# Reshaping a minibinder for an XRE family transcriptional regulator

The target was an XRE family transcriptional regulator.

Target sequence: MTLSEFFKSATPDERHRLAAACETSSEYLRHCVAKRRKPSPELARKLCAAEPRFTLAELRPDLWAYNSPNEASS

Starting binder: STFLKFMRIRMLMNRMKGAESEDEAIRYYDQVFDLLEELREIADSPELERRIDRAQEELDEIFREVRRRLA

Backbone model:
Amino acid sequence: MTLSEFFKSATPDERHRLAAACETSSEYLRHCVAKRRKPSPELARKLCAAEPRFTLAELRPDLWAYNSPNEASS
Amino acid sequence: STFLKFMRIRMLMNRMKGAESEDEAIRYYDQVFDLLEELREIADSPELERRIDRAQEELDEIFREVRRRLA
């Protein structure tokens, strides 16, 4: 499940609970979905702890992706 | 001051380069990240914004290097 998919299916209460568990706001997480912000590694770990369907590589591929696909050297 | 915040950022980045675990590196990363966010909130010039962006890029590069060393 992606962060975007979570936001599509989650109730406002579920979004606020996730945000509270991560010591952030629902609005900040929405900015991460929109790609306007990057979550810190600490926030990424908290997200995965609160919702196990998230992965670090999906939240911060530039830091944790298992070898970003070597797309023909491009 | 802005100057003092950037000096603190550089000191933390240097400590992060020597981290002996990913957990330690993340703790330093988080402190630098918070300082950069504070600077973004008060930034009112293109020069300062470029310095913040460059520092953010350097921070991520250091983290990747540490992960590589510890892997």

Every structure and outcome here was predicted by a model, so treat each as plausible but untested by experiment.

## 1. D30→E and F63→I

Let's begin with a pair of substitutions. The binder's D30, on helix 2, grazed target S40 and E42, while F63, on helix 3, rested against target L63 and W64.

Computed binding went down sharply from the starting design, our first reference. The model found no reliable pose, and either substitution could have been responsible.

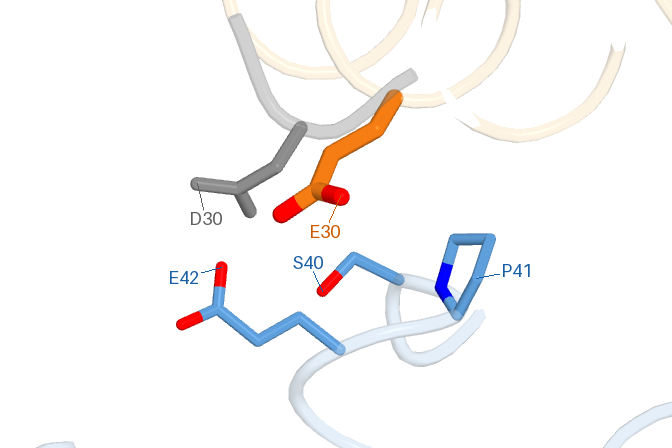
D30→E near target S40, P41 and E42, with the old side chain gray, the new one orange and target residues blue. In every panel, a dashed line is a polar contact in that particular model; the discussion ignores those that don't recur across predictions.

## 2. E22→N and E37→R

On binder helix 2, E22 hydrogen-bonded to target W64, and E37 formed a salt bridge with target R37.

Computed binding went down, and the placement became uncertain. An arginine facing the target's arginine plausibly caused repulsion, though that substitution wasn't tested alone.

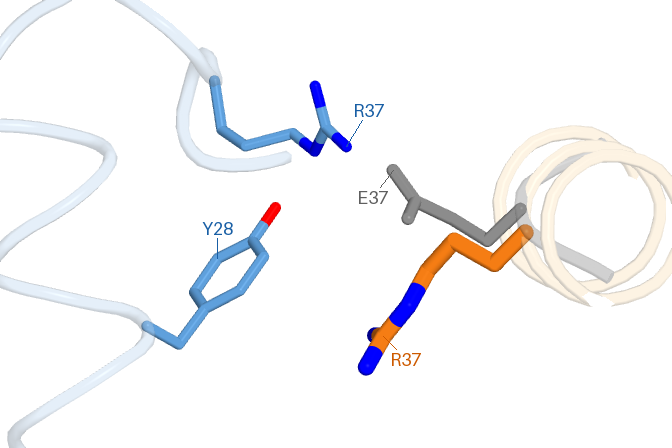
Binder E37→R beside target Y28 and R37.

## 3. Y29→R

Now consider Y29 on binder helix 2. It lay against target P41 and L63 and hydrogen-bonded to target R60.

With arginine, computed binding went far down. No dependable pose emerged, but a positive charge probably suited neither the nonpolar patch nor the neighbouring arginine.

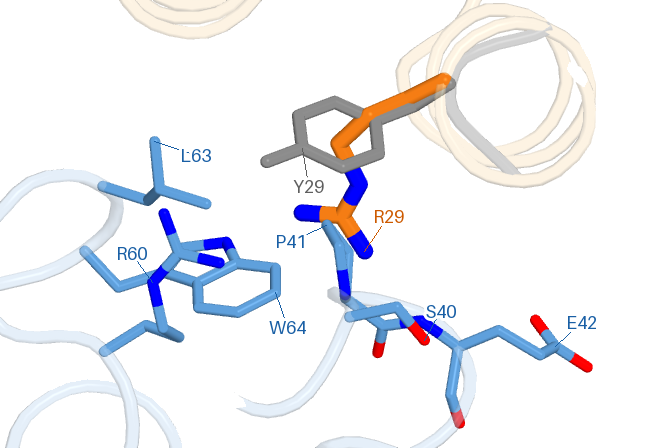
Y29→R, overlaid on the reference pose, with target S40, P41, E42, R60, L63 and W64.

## 4. E22→R and R67→L

Both original residues touched target W64: E22 through a hydrogen bond, and R67, from helix 3, through packing. R67 also hydrogen-bonded to the backbone of target L63.

Here computed binding went down, with no convincing pose. Leucine's side chain cannot make that backbone bond, but we can't separate its effect from the charge reversal.

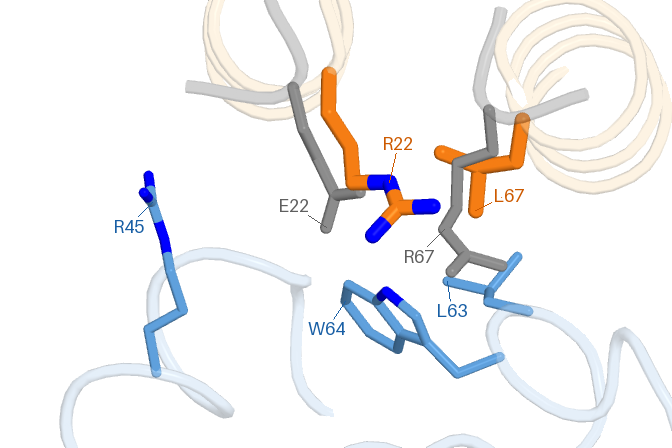
R67→L and E22→R around target R45, L63 and W64.

## 5. Y29→M

Back to the binder's tyrosine, which touched target P41, L63 and R60. What about methionine?

Computed binding went down, less steeply than with arginine, and the pose was unresolved. Together, these variants suggested that nonpolar character wasn't enough: the ring, its hydroxyl or both probably mattered.

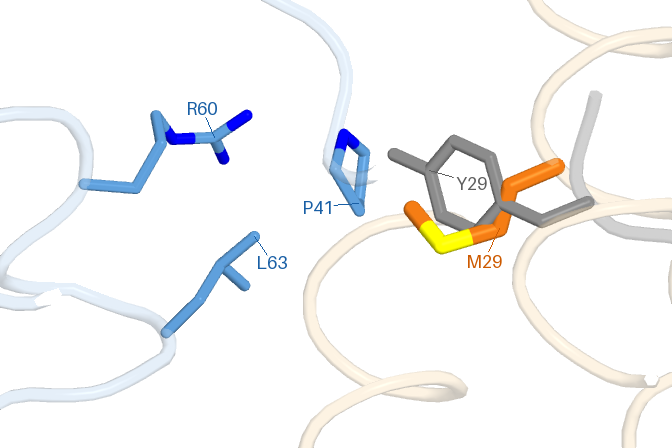
Y29→M beside target P41, R60 and L63.

## 6. F33→H

One turn along binder helix 2, F33 leaned on target S40.

Computed binding went up, and this variant became the reference. Histidine kept that contact and added a hydrogen bond to target Y28. Elsewhere, binder Y29 reached target S40, and binder F63 reached target P41. A ring able to hydrogen-bond apparently suited this polar spot.

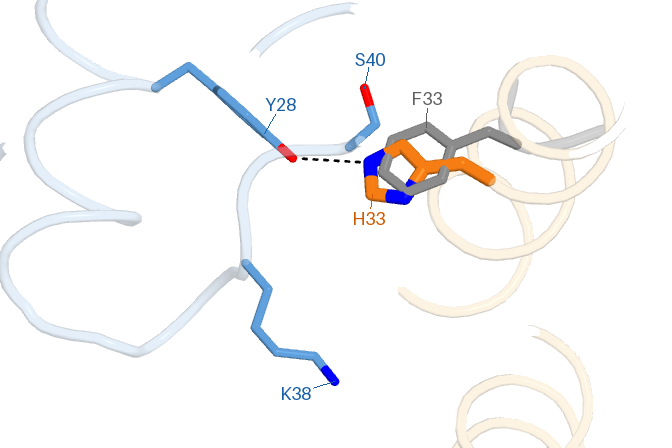
F33→H with target Y28, K38 and S40.

## 7. D60→I

On binder helix 3, D60 formed salt bridges with target K38 and R60, touched target L63, and sat near the negative charge of target D62.

Computed binding went up a great deal, so I60 joined H33 in the reference. Isoleucine gave up the salt bridges and nestled against target D62 and L63. Less repulsion and better nonpolar packing probably outweighed that loss.

Notice the changes farther away, too. Binder D30 gained hydrogen bonds to target S40 and the E42 backbone, and binder Y29 traded target S40 for L63. Binder F63 let go of target P41, and binder R64 of target L63.

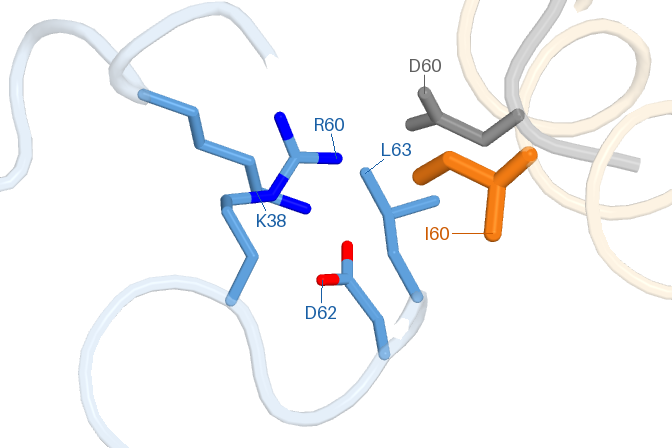
D60→I among target K38, R60, D62 and L63.

## 8. D23→T

Near the start of binder helix 2, D23 made a salt bridge with target R45.

Threonine sent computed binding far down. It still hydrogen-bonded to R45, which suggested that the negative charge itself was what counted.

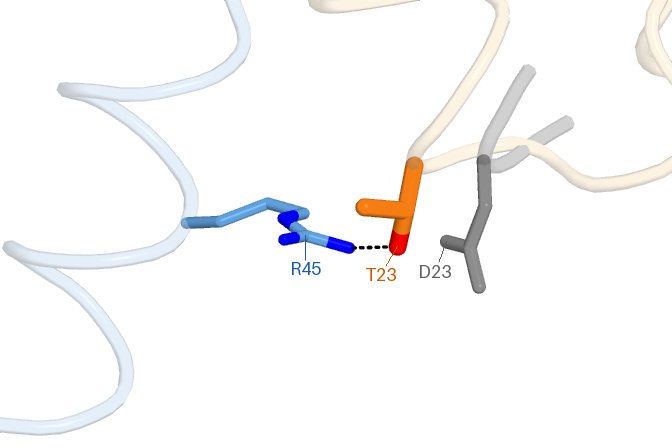
D23→T next to target R45.

## 9. R64→V and R67→D

These helix 3 arginines hydrogen-bonded to the target's backbone, R64 at D62 and R67 at L63. They also lay against target Y66 and W64, respectively.

Computed binding went down steeply. V64 touched target L63, D67 hydrogen-bonded to target W64 and Y66, and binder E22 paired with target R45. But the arginines' backbone bonds were gone, and binder D30 lost its hydrogen bonds and faced the like charge of target E42. Those losses probably dominated, whichever substitution drove them.

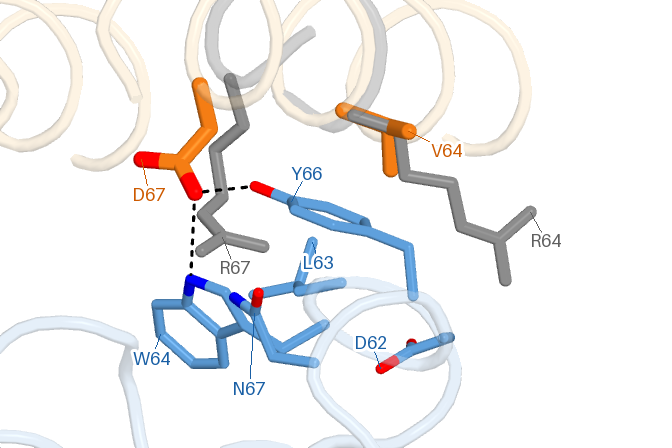
R67→D and R64→V with target D62, L63, W64, Y66 and N67.

## 10. F63→Q

This time binder F63, which sat against target L63 and W64, changed alone.

Computed binding went down heavily, and the model couldn't place the binder with confidence. A polar amide was presumably a poor partner for those hydrophobic residues. The earlier isoleucine variant fitted a need for the ring as well, without isolating it.

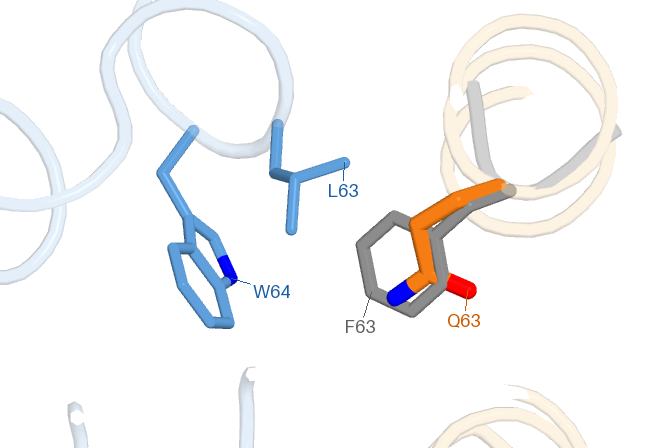
F63→Q, overlaid on the reference pose, beside target L63 and W64.

## 11. D30→W

In the reference, binder D30 hydrogen-bonded to target S40 and the E42 backbone, and also pressed against E42.

With tryptophan, computed binding went a long way down, leaving no trustworthy pose. The bulky ring probably crowded the site and couldn't accept hydrogen bonds as aspartate had.

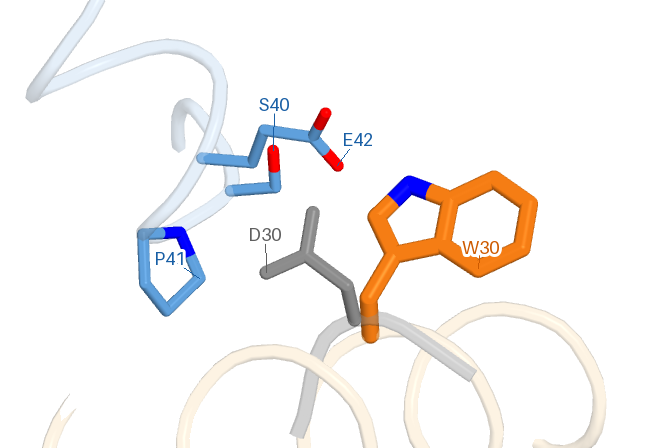
D30→W at target S40, P41 and E42.

## 12. R67→Y

Recall that binder R67 both rested on target W64 and hydrogen-bonded to the backbone of target L63.

Computed binding went down markedly. Tyrosine kept the W64 contact but lost the backbone bond, and the pose shifted. Despite some new packing elsewhere, binder E22 and D30 lost their hydrogen bonds. Arginine's bond may have helped hold the whole binder in register.

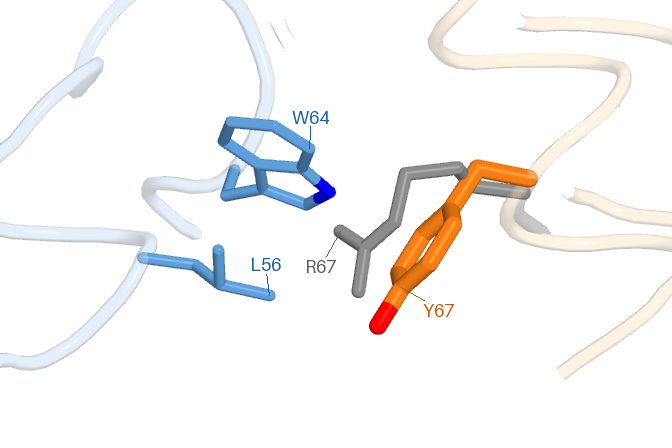
R67→Y with target L56 and W64, the reference binder overlaid on the variant's pose.

## 13. R68→Y

Next door on helix 3, binder R68 had no lasting contact with the target.

Computed binding stayed about level, and the reference was kept. Tyrosine found no steady partner either, which probably explained the indifference.

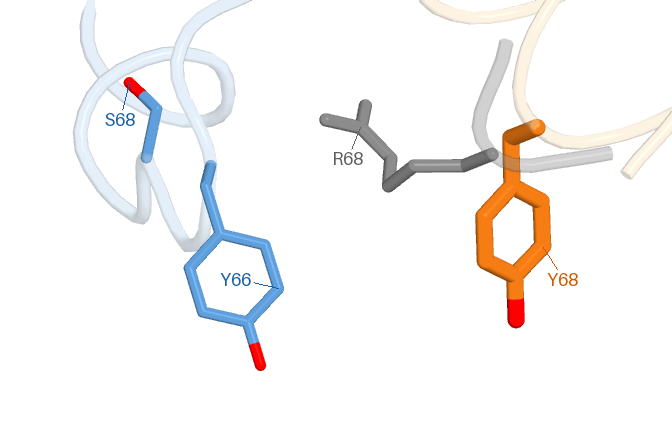
R68→Y with target Y66 and S68.

## 14. E37→M and R68→L

Binder E37 touched and hydrogen-bonded to target Y28, besides pairing with target R37. Binder R68, as we saw, had no regular partner.

This pair drove computed binding far down. L68 reached target Y66, but M37 held nothing consistently, and binder D30 lost its hydrogen bonds. Since position 68 had tolerated tyrosine, losing the glutamate was the likelier cause, though unproven.

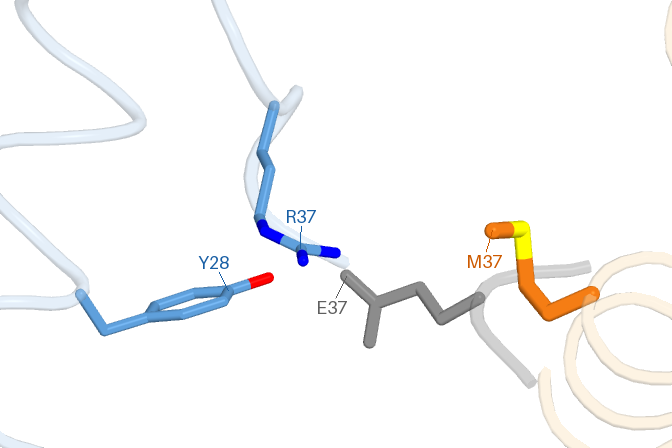
E37→M beside target Y28 and R37.

## 15. I60→R

We return to binder I60, which was tucked against target D62 and L63.

Computed binding went down by a wide margin. Arginine kept those contacts but came close to the positive charge of target K38. The pose moved, and binder D30 lost its hydrogen bonds. Aspartate and arginine had each met a like charge here, so a neutral side chain seemed the better fit.

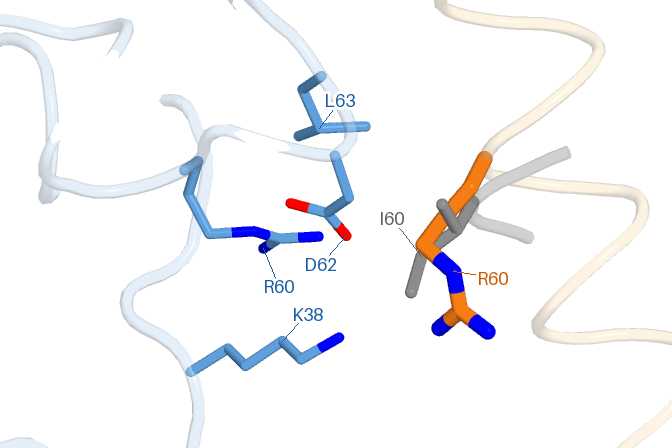
Binder I60→R among target K38, R60, D62 and L63.

## 16. E41→D and Q56→E

At the edge of the interface, E41 on binder helix 2 only brushed target R37, and Q56 on helix 3 scarcely reached target R60.

Computed binding went up, and both substitutions entered the reference. D41 formed a salt bridge with target R37, and E56 with target K38, although binder R40 now sat near the like charge of target R37. Better charge pairing probably explained the gain, but neither substitution could be credited alone.

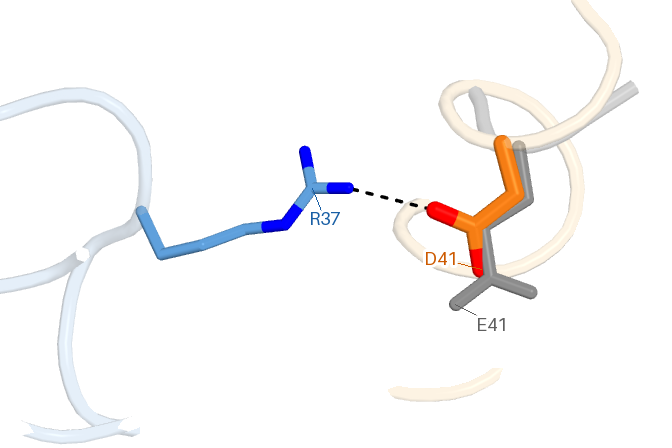
E41→D next to target R37.

## What this target wanted from a binder

That last variant was the best overall. It carried F33→H, E41→D, Q56→E and D60→I, with a confidently modelled interface and computed binding far above the start.

Final binder: STFLKFMRIRMLMNRMKGAESEDEAIRYYDQVHDLLEELRDIADSPELERRIDRAEEELIEIFREVRRRLA

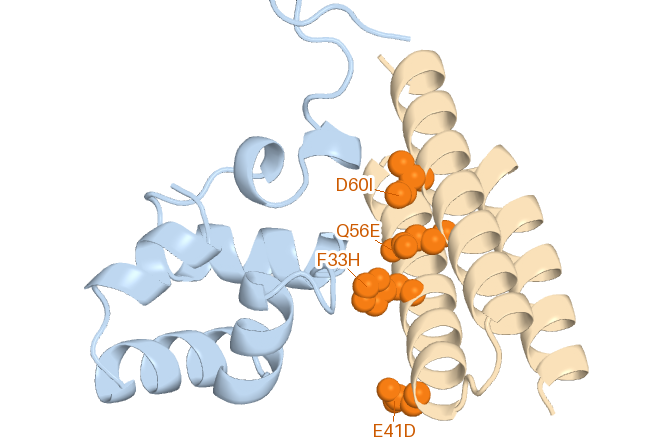
The final complex, with the target pale blue, the binder pale orange and side chains that differ from the start as orange spheres.

So what should you take away? At the centre, the predictions favored nonpolar packing around target P41, L63 and W64, supplied by the binder's aromatic Y29 and F63 and aliphatic I60. Binder I26 also packed nearby but was never varied.

Around that centre, they favored hydrogen bonds, often to the target's backbone: a small aspartate at binder position 30, histidine at 33, and arginine at 67 and perhaps 64. In the final model, H33 bonded to the backbone of target K38, and E22 still bonded to target W64. They also favored acids facing the target's positive charges: D23 for R45 and, on evidence from paired substitutions, E37 and D41 for R37 and E56 for K38.

Finally, the predictions argued against a charge at binder position 60, bulk at 30, a neutral residue at 23, and losing the rings at 29 or 63. And watch the distant contacts: several variants that kept or gained local packing lost D30's hydrogen bonds, and their computed binding went far down.